# Reshaping a minibinder against a response regulator receiver domain

A loop tyrosine, offering both an aromatic face and a hydrogen-bonding hydroxyl, marks one end of the binding site on this bacterial response regulator receiver domain-containing protein. From there the site runs past an aspartate-rich loop and along a helix of hydrophobic residues and glutamates.

Target sequence: MKKLLIVDDDESIQLLYQEEFKEEGYEVAEALNGESALEQFKQSPPDLVVLDIQMPGLNGIEVLRQMKMLNAAIPVIINSAYNEYKQDLGAWASDEYVVKSSDMSELKTAVRRLVG

The starting binder has 64 residues and two helices: PPLTRRQQRLLAELRREVLMVMEKRKPANEALERGDDAEYERVYAGYAADGLAEVKKIIARLRQ

Backbone model:
Amino acid sequence: MKKLLIVDDDESIQLLYQEEFKEEGYEVAEALNGESALEQFKQSPPDLVVLDIQMPGLNGIEVLRQMKMLNAAIPVIINSAYNEYKQDLGAWASDEYVVKSSDMSELKTAVRRLVG
Amino acid sequence: PPLTRRQQRLLAELRREVLMVMEKRKPANEALERGDDAEYERVYAGYAADGLAEVKKIIARLRQ
Repeated sequence: MKKLLIVDDDESIQLLYQEEFKEEGYEVAEALNGESALEQFKQSPPDLVVLDIQMPGLNGIEVLRQMKMLNAAIPVIINSAYNEYKQDLGAWASDEYVVKSSDMSELKTAVRRLVG
Repeated sequence: PPLTRRQQRLLAELRREVLMVMEKRKPANEALERGDDAEYERVYAGYAADGLAEVKKIIARLRQ
């Protein structure tokens, strides 16, 4: 069973994504901040990370960079409320960029493509 | 097994409620862009409890 790590300080997002991705057959772990995400990533490596950019403290771009330094092959989907970061992140080797939406199909498709 | 029609309706309601919380969070995210963590916490706290409570009610109904 594939394991997803959802990194987002928004508890409502965490609850929604747990329901959506557990229904798809994934194990779902949550991290409410970047520091917790990096700790969990090291202690219990996921198969894919869904990562919010805008968080207080250690932001998502820095989390992405550190995760790729620890495991360059790790699939990371940037999941942001804003489309405007998409072009800036092309050079940082995120595998996908998906804008947060009530239509979950784009995010689910990206996850399935990257981990199955 | 596939979701029932009831479960599908509740999940759609959940998606819409979470989107509303995200949209109300926009001023808080703008405070993060300015480095104003205190304003972020103030704006987020000012709406997050009500939205989260509604999300939790929908989750409870989904899991029945």

Every structure and binding effect described here is computed by a predictive model, not measured. Each candidate makes a few swaps in the reference, the best design so far. Target residues are labeled as such; all others belong to the binder.

## M22→Y and D37→E

In the first helix, M22 rests against target I13 and K100, while D37 in the second has no regular partner. Swapping both is predicted to be harmless but no improvement, so the starting design remains the reference. Y22 meets target A81 and hydrogen-bonds to target K100, and E37 reaches target P56 and the backbone of target G57. Extra contacts need not make a better design.

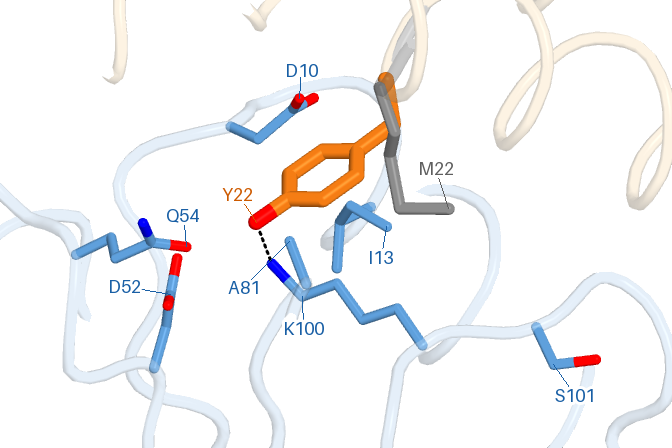
M22→Y near target I13, A81 and K100, with the old side chain gray, the new one orange and target residues blue. Dashes in these pictures mark polar contacts in a single prediction; the description keeps to bonds found in a majority of the models.

## R15→E and L52→V

R15 forms a salt bridge with target E20 and touches target S102 and M104; L52 lies against target E11 and S12. This candidate is a far poorer predicted binder, with no reliable placement on the target. Putting a glutamate opposite target E20 plausibly turns attraction into repulsion, though the shorter valine may contribute.

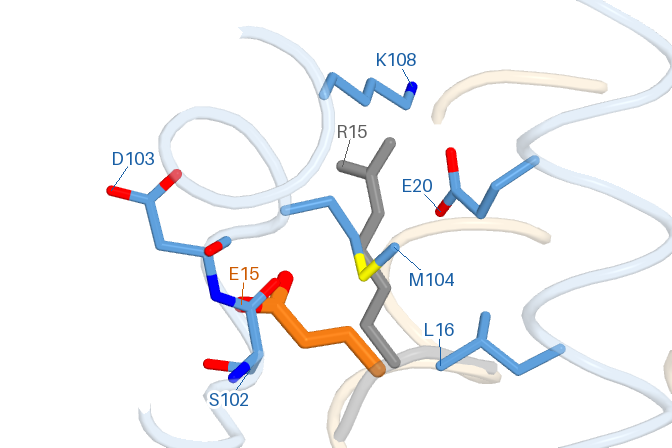
R15→E, overlaid on the earlier pose, near target E20, M104 and K108.

## L19→S, N29→E and Y40→E

L19 touches target S102, N29 meets target Q54 and Y82, and Y40 rests on target P56 while hydrogen-bonding to target D9. The candidate comes out far behind in the prediction. Its position is too uncertain to assign contacts, but replacing a hydrogen-bonding ring with a carboxylate near target D9 is a likely liability.

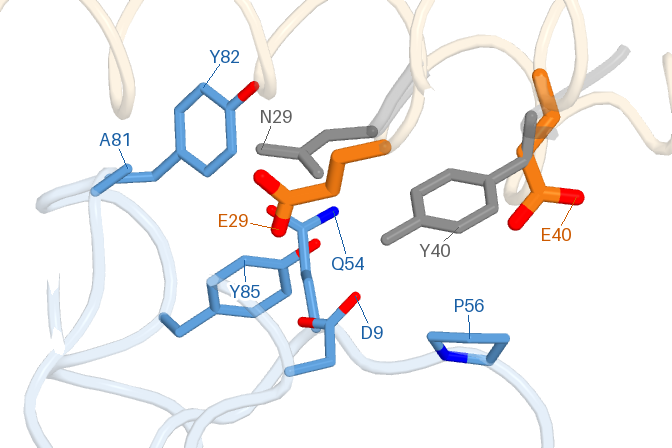
N29→E and Y40→E, overlaid on the earlier pose, near target D9, Q54, P56 and Y82.

## M22→Y and G51→T

M22, beside target I13 and K100, again becomes tyrosine, now paired with a swap at G51, which makes no lasting target contact. The result is expected to be a much stronger binder and becomes the reference.

Y22 lies against target I13, K100 and S101, while T51 only grazes target S12. V21 also gains contact with target I13. Since tyrosine brought no gain alongside D37→E, threonine or the pairing probably matters; replacing a flexible glycine may steady the second helix.

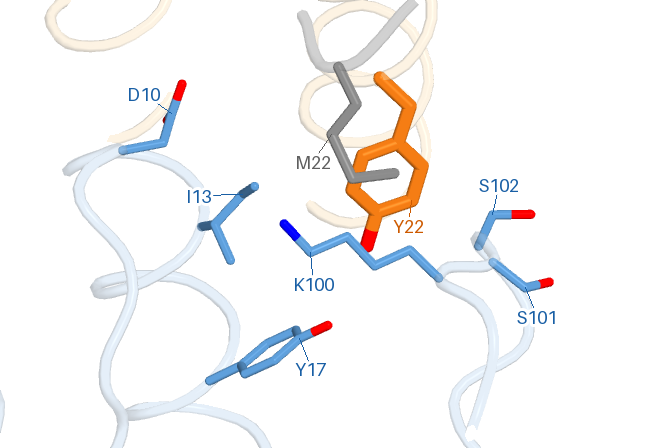
M22→Y among target I13, K100 and S101.

## L3→R, V18→N and V21→K

L3, in the opening loop, touches target E23, while V18 and V21 cover target L16 and I13, respectively. Together the swaps are predicted to be very harmful. N18 hydrogen-bonds to the backbone of target I13 and K21 pairs with target D10, but these bonds may not repay the cost of putting polar groups on a hydrophobic patch. R3 also approaches the like-charged target K108.

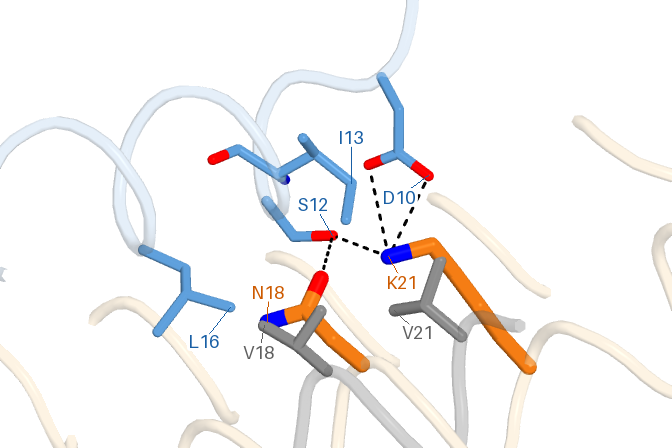
V18→N and V21→K beside target D10, S12, I13 and L16.

## L3→F, Y44→T and Y47→F

L3 contacts target E23, and both second-helix tyrosines engage target D10, Y44 by packing and Y47 by a hydrogen bond. A much weaker binder is expected. F3 retains its partner, but T44 and F47 lose steady contact with the target. Removing one ring and the other's hydroxyl probably loosens the hold on the acidic loop.

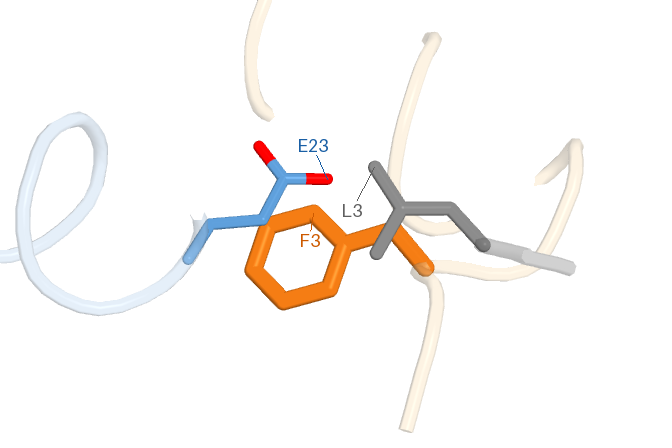
L3→F next to target E23.

## V55→A and I59→V

Along the second helix, V55 touches target L15, and I59 spans target L15 and E19. Trimming both leaves the candidate behind in the prediction. A55 merely brushes target S12 and L15, and V59 keeps only target E19, suggesting that the target leucine is left poorly covered.

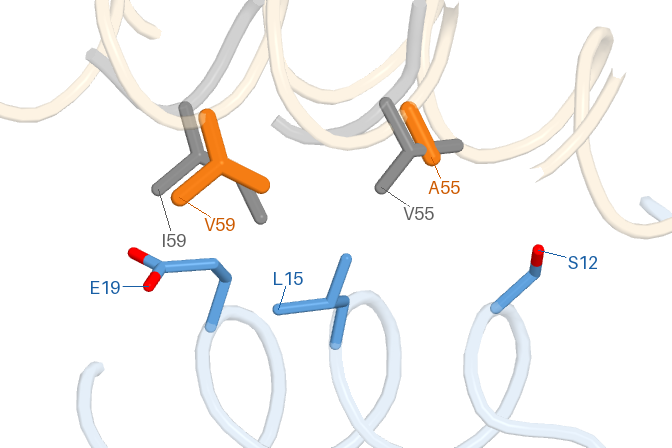
V55→A and I59→V opposite target S12, L15 and E19.

## V18→I, R25→N and I59→W

V18 sits on target L16, and I59 on target L15 and E19. R25 forms salt bridges with target D9 and D10 and hydrogen-bonds to the backbone of target Q54. This combination is a far poorer predicted binder, and no dependable arrangement emerges. Lost charge pairing, crowding by the larger side chains, or both could be responsible.

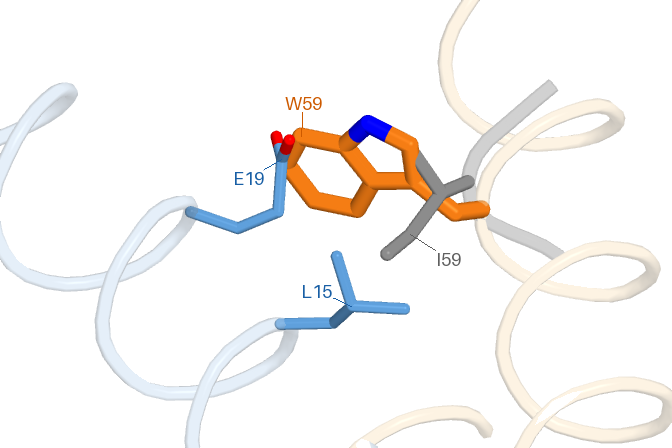
I59→W, overlaid on the earlier pose, beside target L15 and E19.

## P1→S, E33→R and I59→V

P1 has no regular partner, E33 hydrogen-bonds to target Q54, and I59 contacts target L15 and E19. The candidate comes out ahead in the prediction, and all three swaps enter the reference.

R33 lies against target Y82 and forms a salt bridge with target E84. S1 skims target E23, and V59 retains target E19. Arginine suits an aromatic ring beside a carboxylate, making it the likeliest contributor, although its effect is not isolated.

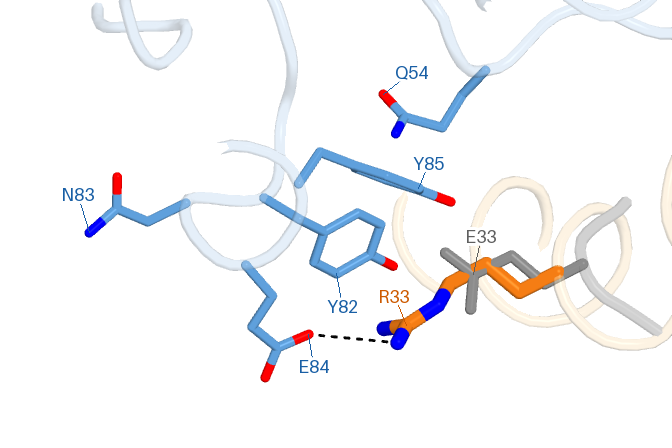
E33→R near target Q54, Y82, E84 and Y85.

## D37→E, D50→P and L52→A

Of these second-helix residues, only L52 consistently touches the target, at target E11. The swaps are predicted to be harmful. E37 again reaches target P56 and G57, but A52 makes only glancing contacts, and P50 has no steady partner. Reduced packing and proline's tendency to disrupt helices are both plausible causes.

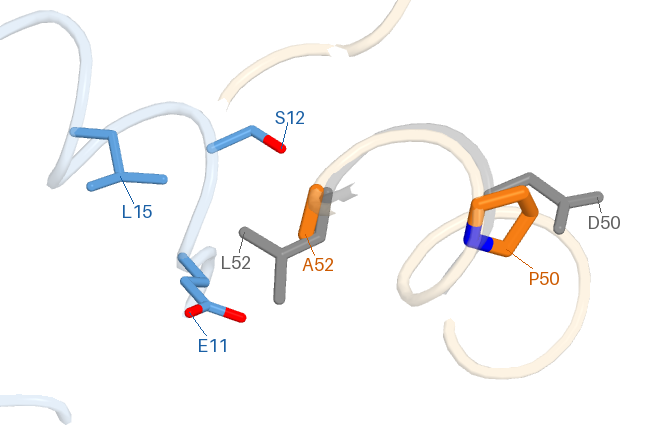
L52→A and D50→P with target E11, S12 and L15.

## E17→H, D37→E and L52→A

L52, against target E11, is shortened again, alongside swaps at E17 and D37, which lack steady partners. This candidate is expected to be a weaker binder. H17 stays unengaged, E37 meets target P56 and G57, and the A52 backbone hydrogen-bonds to target S12. A setback without proline suggests that leucine's bulk matters, though D37→E is also common to both candidates.

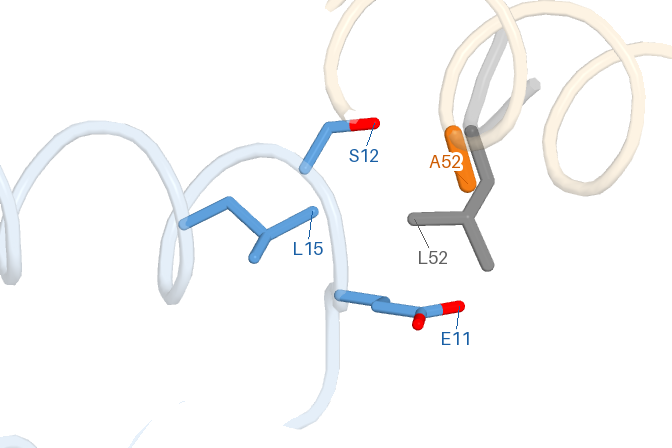
L52→A beside target E11, S12 and L15.

## E17→H and A45→G

Neither E17 in the first helix nor A45 in the second maintains contact with the target. The pair of swaps yields a far poorer predicted binder. Neither new residue engages the target, so direct contacts do not explain the drop. Glycine may destabilize its helix; elsewhere, Y47 loses target D10 and V21 loses target I13.

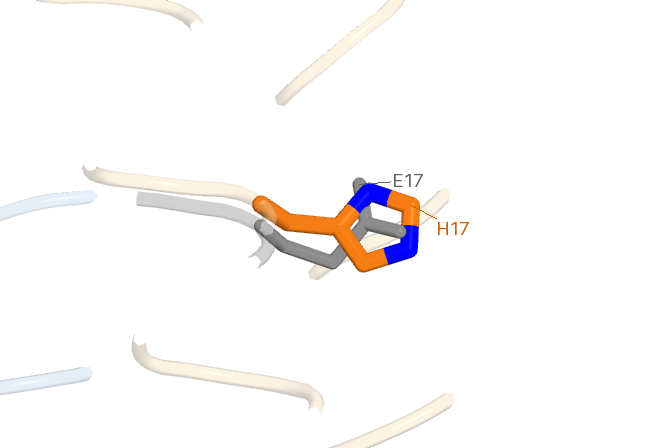
E17→H, with no target residue near enough to draw.

## R25→Q and D37→E

R25 bridges target D9 and D10 and bonds to the backbone of target Q54, while D37 has no regular partner. In the prediction, this candidate comes out behind. Q25 hydrogen-bonds to target K100 instead, and E37 reaches target P56 and G57. A neutral amide probably cannot replace a positive charge among clustered aspartates.

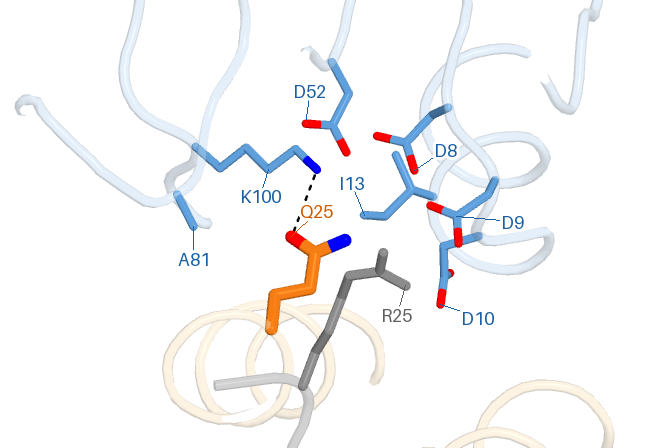
R25→Q near target D8, D9, D10 and K100.

## A45→G and K56→R

A45 makes no sustained target contact, and K56 just brushes target L15. Changing both is predicted to be harmful. R56 gains a salt bridge with target E11, but V21, Y22 and R25 each lose an interaction. Both candidates carrying G45 fall behind, consistent with a less stable helix.

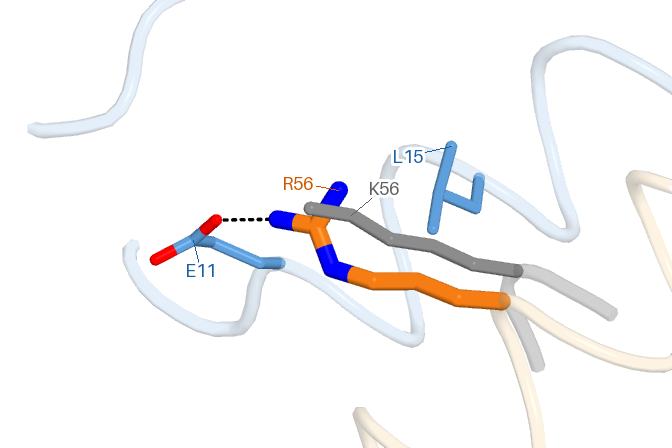
K56→R beside target E11 and L15.

## L19→A, N29→L and A60→R

L19 touches target S102, N29 meets target Q54 and Y82, and A60 has no steady partner. The candidate comes out about level in the prediction, leaving the reference unchanged. L29 keeps the same neighbors, A19 scarcely reaches target S102, and R60 stays unengaged. These positions appear tolerant, although opposing effects could cancel.

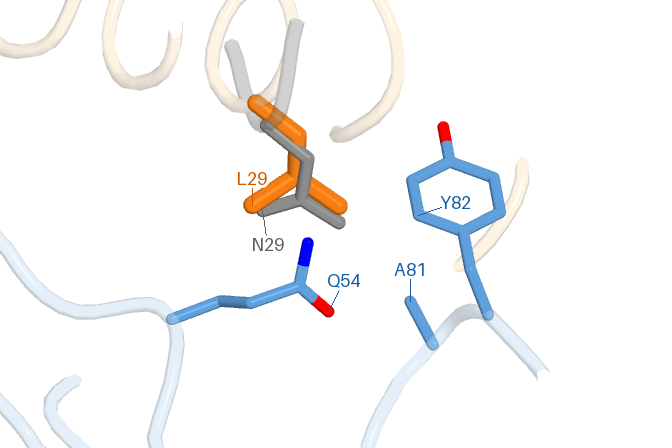
N29→L with target Q54, A81 and Y82.

## N29→L and D37→E

N29, against target Q54 and Y82, now changes together with the unengaged D37. The result is a poorer predicted binder. L29 preserves its packing and E37 adds its usual contacts, but V21 loses target I13, Y22 loses target S101, and R25 loses its bond to target Q54. Each swap has appeared in a level candidate, so the cost may depend on context.

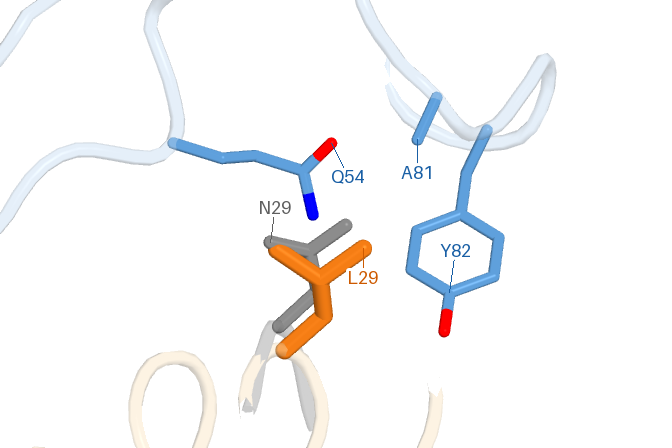
N29→L shown near target Q54, A81 and Y82.

## L14→I, E30→R and R33→A

In the first helix, L14 covers target L16 and E19, E30 hydrogen-bonds to target Y82, and R33 engages target Y82 and E84. This candidate is expected to be a much weaker binder. I14 retains only target L16, R30 finds no lasting partner, and A33 just grazes target Y85. Losing the interactions around target Y82 probably hurts, perhaps compounded by reduced packing at position 14.

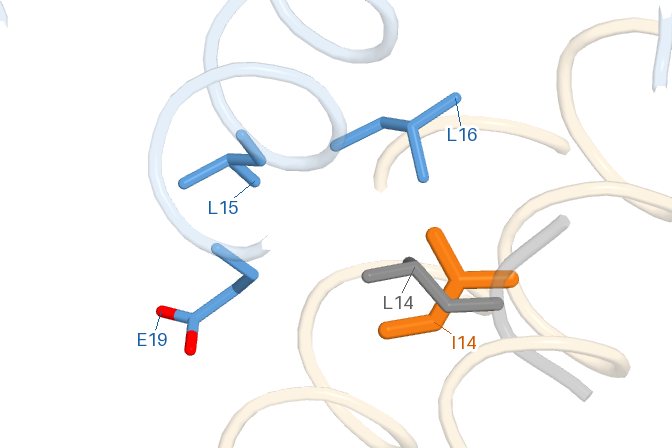
L14→I opposite target L15, L16 and E19.

## The resulting design

The best design carries P1→S, M22→Y, E33→R, G51→T and I59→V. It is a far better predicted binder than the starting design, and its interface is modelled with confidence.

Final sequence: SPLTRRQQRLLAELRREVLMVYEKRKPANEALRRGDDAEYERVYAGYAADTLAEVKKIVARLRQ

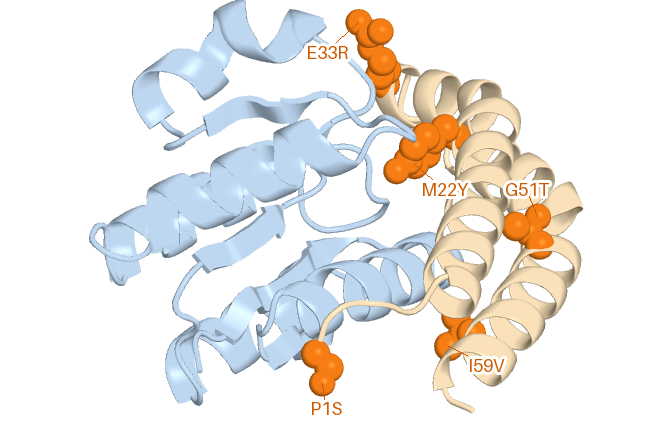
The final complex, with the target pale blue, the binder pale orange and side chains that differ from the start as orange spheres.

## What this target wants from a binder

Because the swaps come in groups, preferences at single positions are inferences. The predictions favor positive charges opposite the target's acids: R25 at target D9 and D10, R15 at target E20, and R33 at target E84, beside target Y82. They also favor keeping tyrosines at 40, 44 and 47 near the acidic loop, where Y40 and Y47 supply hydrogen bonds.

Along the target helix, the favored side chains are hydrophobic. L14 and V18 cover target L16, V21 and Y22 cover target I13, V55 covers target L15, and L52 rests on target E11. Threonine at 51 is favored in combination with Y22, while positions 19, 29 and 59 accept some changes, depending on the accompanying swaps.

The predictions argue against acids facing acids, polar groups at 18 and 21, alanine at 52 or 55, and glycine or proline within the second helix. Overall, they favor preserving charge pairs, hydrophobic cover and sound helices over adding peripheral contacts such as those of E37.